# Mutating a minibinder against a Clostridium acetyltransferase

Target, an acetyltransferase from Clostridium: MNIELTSNDLTIAEFSKLRSSVNLSSLLEEQIYKALSNSLYTVCARHNEEAVGMGRLVGDGAYVYYLQNINVDPKYQGKGIGRMIIDNLIKYIEENKIPDTSVMILLMSSKGSEEFYEKFGFRRRPNDNEGCGMIMNL

Starting binder: SKEEMAQIRVEKAALEAQKAAVEARLARVLERAKKAGEGKLDDATKLEVRRIKLEYNYLEREINKLKLRLQYIESKQ

The structures and binding effects described here, however plausible, are computed rather than measured.

## Round 1: Glu60Gln, Arg61Lys, Arg69Lys, Gln71Asn

These mutations in the binder's second helix are expected to hurt badly. Originally, Glu60 hydrogen-bonds to target Asn8, the arginines rest against target Leu40 and Tyr33, and Gln71 hydrogen-bonds to the target's Ile12 backbone. Lysine and asparagine may lack the necessary reach, but the variant has no reliable placement to inspect.

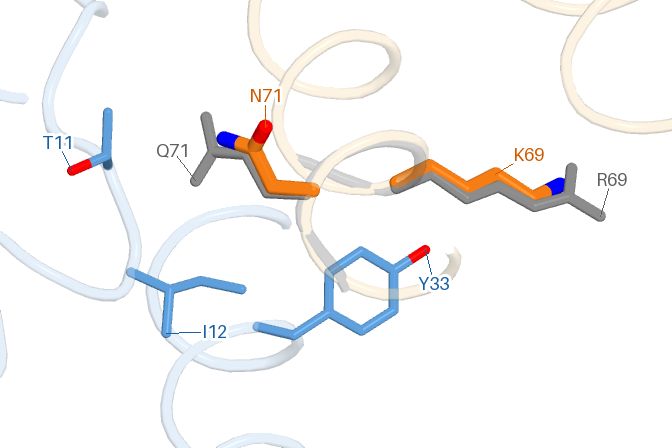
Gln71Asn and Arg69Lys, with old side chains gray, new ones orange, and target Thr11, Ile12 and Tyr33 blue. These views use one predicted model apiece and draw its polar contacts as dashes; only those that persist from model to model count as bonds in the text.

## Round 2: Lys67Leu, Arg69Ala, Gln71Ala

This set is predicted to be severely damaging. Lys67 only grazes the target, whereas the alanines remove side chains that meet target Tyr33, Thr11 and Ile12. That may be why no convincing complex forms.

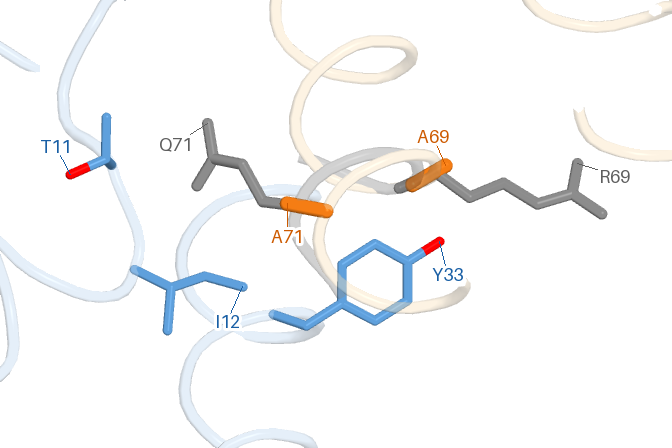
Gln71Ala and Arg69Ala beside target Thr11, Ile12 and Tyr33.

## Round 3: Asn64His, Lys65Tyr, Gln71Ala

Affinity is expected to fall sharply. Rings replace the side chains lying against target Asn8 and Ser37, and position 71 loses its hydrogen-bonding amide. Crowding could contribute, though the binder's position is too uncertain to tell.

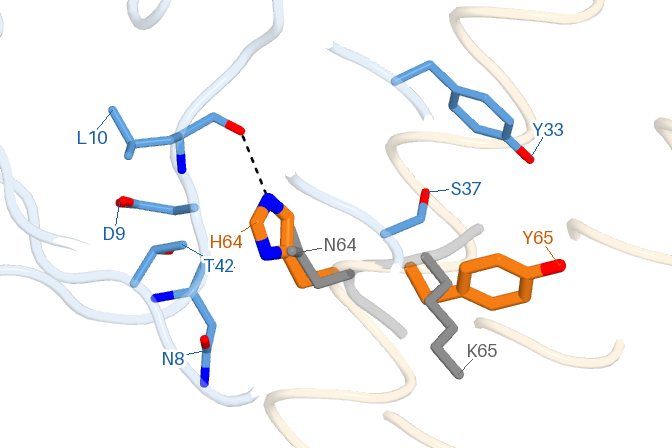
Asn64His and Lys65Tyr near target Asn8, Tyr33 and Ser37.

## Round 4: Glu60Gly, Lys65Arg, Tyr72Phe

Together these are expected to hurt. Gly60 gives up the hydrogen bond to target Asn8, although Arg65 gains one to the target's Ser37 backbone and Phe72 still lies against target Glu29, Glu30 and Tyr33. Glycine's flexibility within a helix or the missing tyrosine hydroxyl may outweigh that gain.

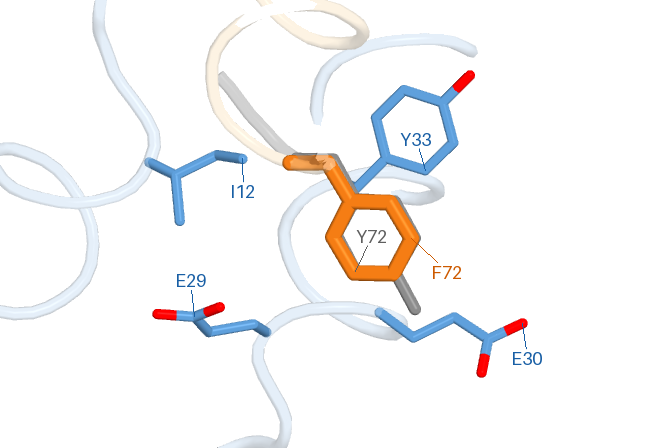
Tyr72Phe among target Ile12, Glu29, Glu30 and Tyr33.

## Round 5: Arg50Glu, Glu60Asn, Lys65Arg

A large loss of affinity is predicted, with no dependable binding geometry. Arg50 normally leans on target Pro99, and a glutamate there might be repelled by the target's nearby Asp100, though its effect is not isolated.

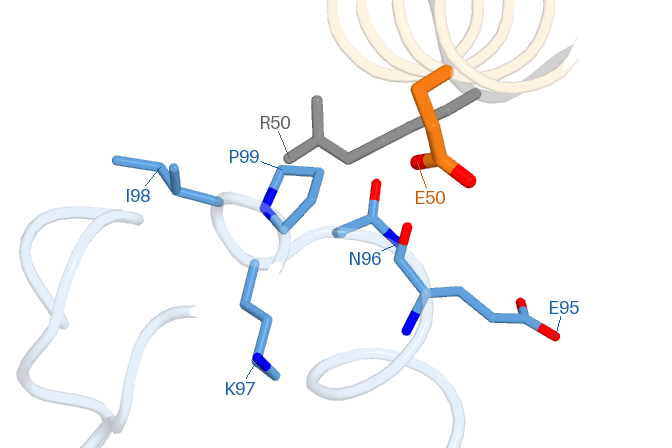
Arg50Glu beside the target stretch from Glu95 to Pro99.

## Round 6: Arg50Gln, Leu68Phe, Gln71Asn

These mutations are predicted to be highly damaging, leaving the complex unresolved. Leu68 nestles among target Tyr33, Leu36 and Ser37, where phenylalanine may fit poorly. The side chains facing target Pro99 and Ile12 also become shorter.

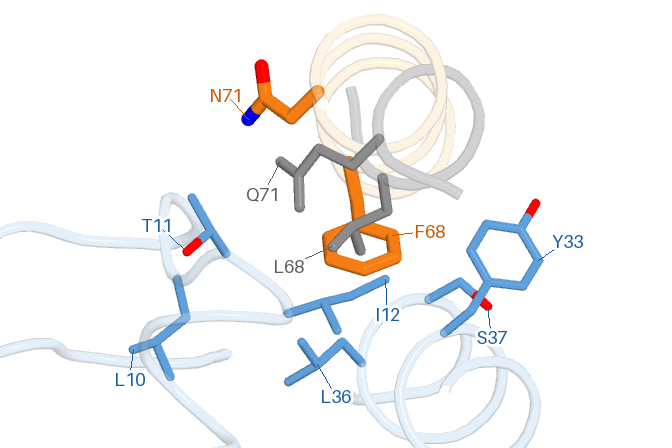
Leu68Phe and Gln71Asn near target Thr11, Ile12, Tyr33 and Leu36.

## Round 7: Leu54Lys, Asn57Ala, Lys67Ser

This combination is predicted to be tolerated, with affinity about unchanged. Leu54's packing and Asn57's hydrogen bond, both with target Asn96, fade to glancing contacts. Ser67 has no lasting partner, and Arg61 stops packing against target Leu40. These interactions seem dispensable here, but the starting binder remains the best design so far.

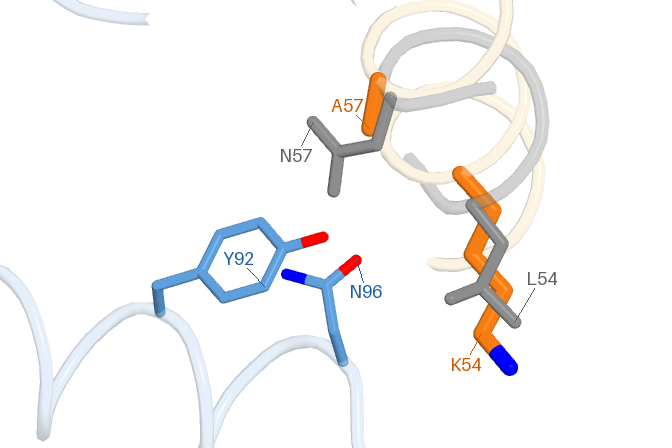
Asn57Ala and Leu54Lys facing target Tyr92 and Asn96.

## Round 8: Arg50Trp, Leu54Pro, Lys65Leu, Leu68Ile

The set is expected to reduce affinity greatly, and no clear binding mode emerges. Position 54 has just accepted lysine, but proline lacks the backbone hydrogen a helix needs and may distort it. Altered packing against target Pro99, Tyr33 and Ser37 could also contribute.

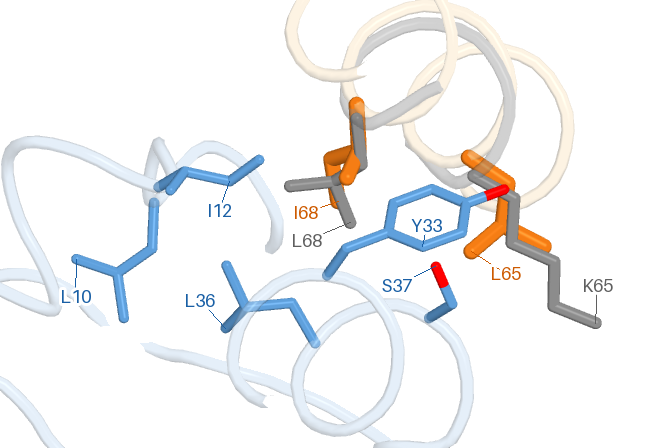
Leu68Ile and Lys65Leu beside target Tyr33, Leu36 and Ser37.

## Round 9: Lys34Glu, Arg50Tyr, Lys53Arg

These mutations are expected to enhance affinity. Where Arg50 meets only target Pro99, Tyr50 lies along the target's Lys97, Ile98 and Pro99, a loop that plausibly suits a flat ring. Arg53 reaches target Glu95 and hydrogen-bonds to its backbone, which Lys53 does not. Position 34, in the first helix, stays off the interface.

Elsewhere, binder Lys46 gains a salt bridge to target Asp100, although binder Asp43 also approaches that negative charge. At target Asn8, Lys67 gains a backbone hydrogen bond while Asn64 loses its packing. All three mutations carry forward in the best design so far.

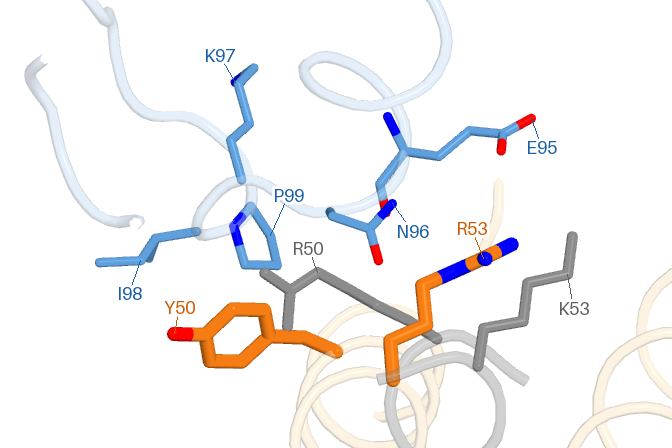
Arg50Tyr and Lys53Arg along target Glu95 through Pro99.

## Round 10: Lys46Ile, Tyr50Met, Glu60His, Lys65Trp

This variant is predicted to bind far more weakly and cannot be placed reliably. Isoleucine cannot form the salt bridge to target Asp100, and methionine offers the adjoining loop no ring. Bulkier groups facing target Asn8 and Ser37 may add to the cost.

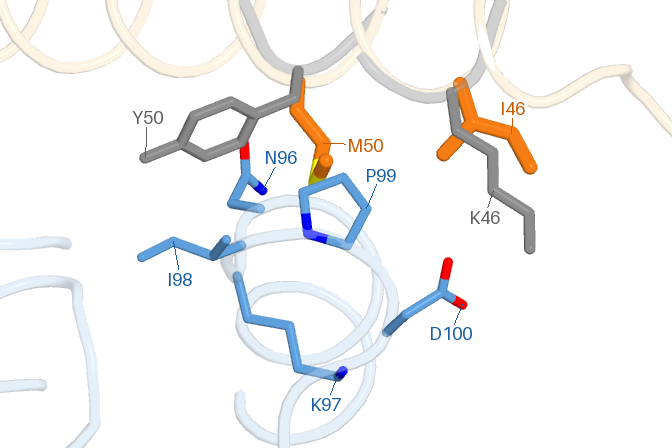
Tyr50Met and Lys46Ile, laid onto the earlier design's pose, beside target Asn96 through Asp100.

## Round 11: Lys65Arg, Leu68Val, Arg69Val

The combination is expected to hurt greatly. Both valines retain their predecessors' target partners, Arg65 only brushes target Ser37, and Asn64 gains a hydrogen bond to the target's Leu36 backbone. These contacts hardly explain the loss, though valine's low helix propensity might.

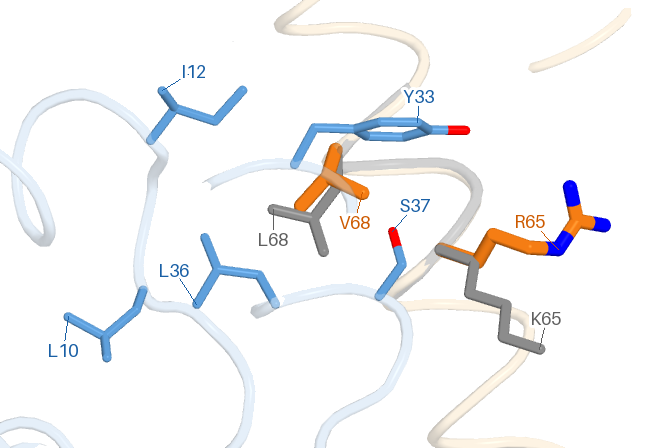
Leu68Val and Lys65Arg near target Tyr33, Leu36 and Ser37.

## Round 12: Ala20Gly, Asn57Ala, Glu60Ser, Lys67Ser

This set is predicted to be advantageous and joins the best design so far. Position 57 loses its hydrogen bond to target Asn96, and positions 60 and 67 lose theirs to target Asn8, against which Asn64 settles again. Position 20 remains outside the interface. Exposed hydrogen bonds compete with water and may be worth little, but the contacts give no clear reason for the gain.

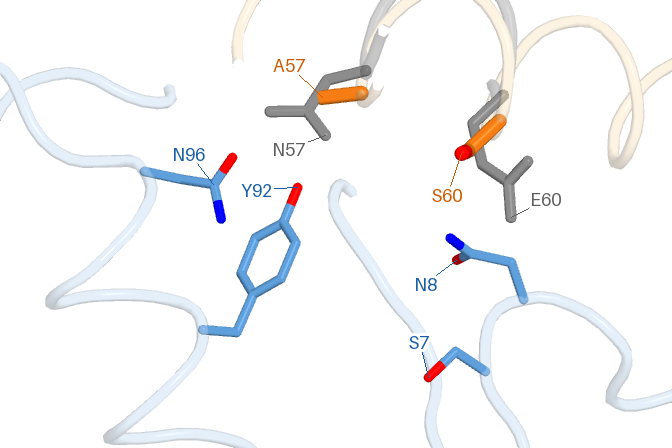
Asn57Ala and Glu60Ser with target Ser7, Asn8, Tyr92 and Asn96.

## Round 13: Tyr50Phe, Arg61Met, Ser75Leu

These are expected to reduce affinity. Phe50 preserves the loop contacts, but Met61 only skims target Leu40, and Leu75 trades a hydrogen bond with target Glu29 for packing against it and target Ile12. That carboxylate probably prefers a polar neighbor.

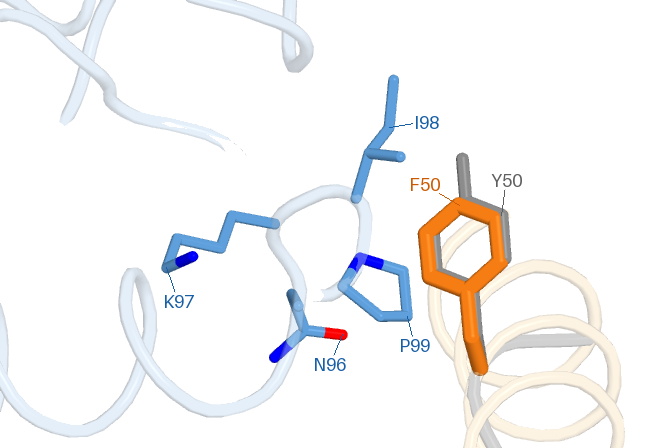
Tyr50Phe beside target Asn96, Lys97, Ile98 and Pro99.

## Round 14: Ala17Val, Val29Ala, Leu54Lys

These mutations are expected to help, giving a new best design so far. Positions 17 and 29 lie in the first helix and 54 in the second, and none steadily touches the target before or after. The contacts leave the benefit unexplained; it may arise within the binder's own fold.

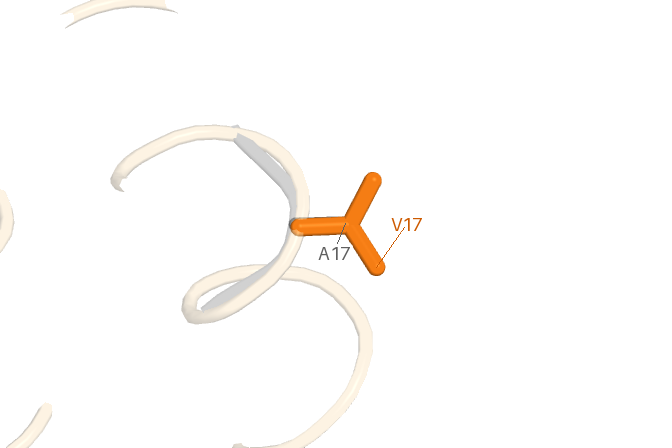
Ala17Val, with no target residue close enough to draw.

## Round 15: Lys46His, Tyr50Trp, Tyr72Asn

The predicted effect is severely damaging. Trp50 adds hydrogen bonds to the target backbone at Asn96 and Lys97, but His46 loses the salt bridge to target Asp100. Asn72 keeps target Tyr33 while losing Glu29 and Glu30, and binder Lys76 switches its salt bridge from target Glu29 to Glu30. The losses apparently outweigh anything tryptophan offers.

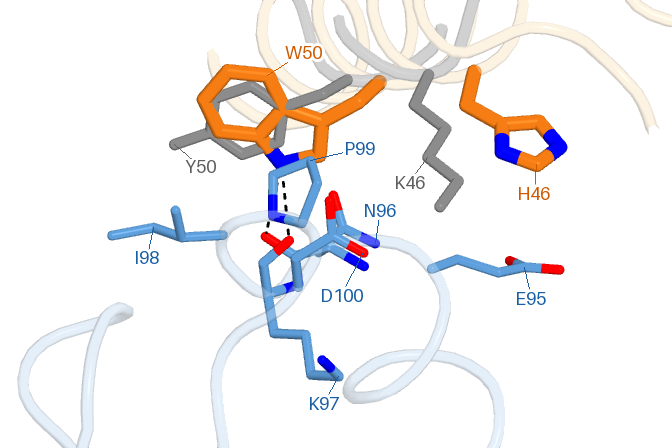
Tyr50Trp and Lys46His along target Glu95 through Asp100.

## Round 16: Lys46Ala, Arg53Leu, Lys65Asn, Tyr72Phe

Affinity is expected to drop steeply, with no trustworthy arrangement of the complex. Lys46 and Arg53 form salt bridges with target Asp100 and Glu95 in the best design so far, so removing both charges is a plausible cause.

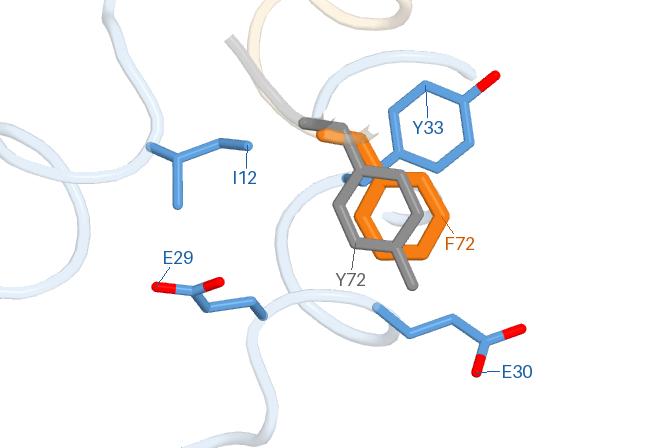
Tyr72Phe near target Ile12, Glu29, Glu30 and Tyr33.

## Round 17: Arg53Leu, Ala57His, Leu68Ile, Arg69Leu

This set is expected to hurt badly. His57 gains hydrogen bonds to target Glu95 and Asn96, Ile68 shifts from target Ser37 to Ile12, and Leu69 presses more closely on target Tyr33. However, the salt bridges from positions 53 and 46 both disappear, which again suggests that they matter.

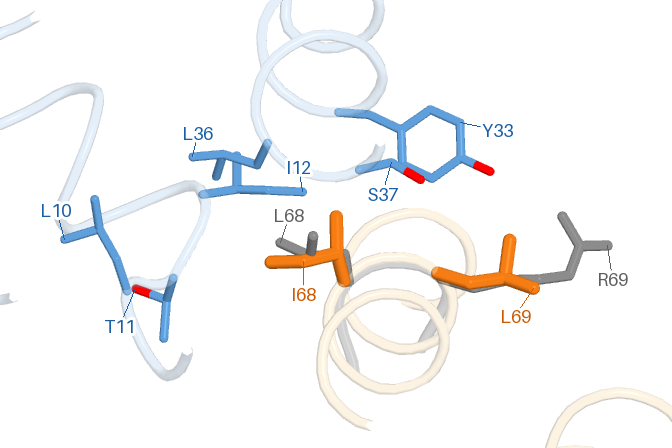
Leu68Ile and Arg69Leu beside target Ile12, Tyr33, Leu36 and Ser37.

## Round 18: Arg61Lys, Lys65Arg, Gln71Asp, Lys76Pro

A large reduction in affinity is predicted. Asp71 keeps the hydrogen bond to target Ile12 but loses Thr11, Lys61 loosens against target Leu40, and Pro76 forfeits the salt bridge to target Glu29. Arg65's new hydrogen bond to the target's Ser37 backbone seems unable to compensate.

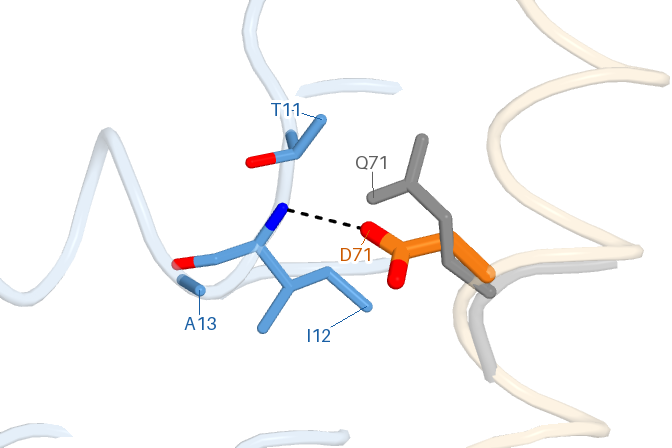
Gln71Asp facing target Thr11, Ile12 and Ala13.

## Round 19: Arg61Thr, Gln71Glu, Tyr72His

These mutations are predicted to be damaging. Glu71 adds a hydrogen bond to the target's Ala13 backbone, and His72 hydrogen-bonds to target Glu29 and Glu30. Packing against target Leu40 and Glu30 dwindles, however, and Lys76 loses its salt bridge, perhaps costing more than the new bonds return.

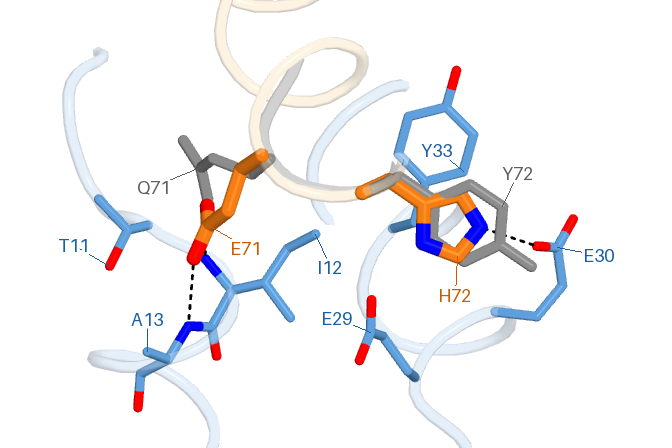
Tyr72His and Gln71Glu with target Ile12, Ala13, Glu29, Glu30 and Tyr33.

## The final design and what the target wants

The best design overall comes from round 14 and is predicted to bind far better than the start. It carries Ala17Val, Ala20Gly, Val29Ala, Lys34Glu, Arg50Tyr, Lys53Arg, Leu54Lys, Asn57Ala, Glu60Ser and Lys67Ser.

Final binder: SKEEMAQIRVEKAALEVQKGAVEARLARALERAEKAGEGKLDDATKLEVYRIRKEYAYLSREINKLSLRLQYIESKQ

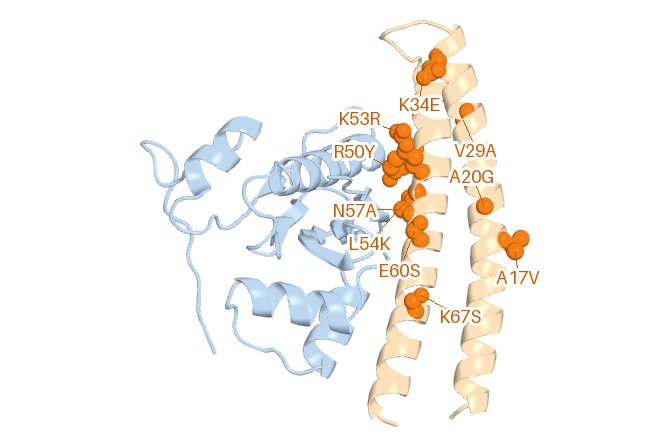
The final complex, with the target pale blue, the binder pale orange and the mutated side chains as orange spheres.

The predictions favor an interface carried by the binder's second helix. At one end, they favor tyrosine at 50 against the target's Lys97 to Pro99 loop, flanked by positive Lys46 and Arg53 for target Asp100 and Glu95. Toward the other, they favor leucine at 68 against target Tyr33 and Leu36, glutamine at 71 for the target's Ile12 backbone, tyrosine at 72 across target Glu29, Glu30 and Tyr33, and polar Ser75 and positive Lys76 beside target Glu29.

In between, Arg61, Asn64 and Lys65 supply packing, while small side chains suffice at 57, 60 and 67. The predictions disfavor sets that remove the salt bridges, put proline in this helix, or replace Lys65, Leu68, Gln71 or Tyr72, even when new hydrogen bonds appear. Because every round combines mutations, each preference at a single position remains an inference.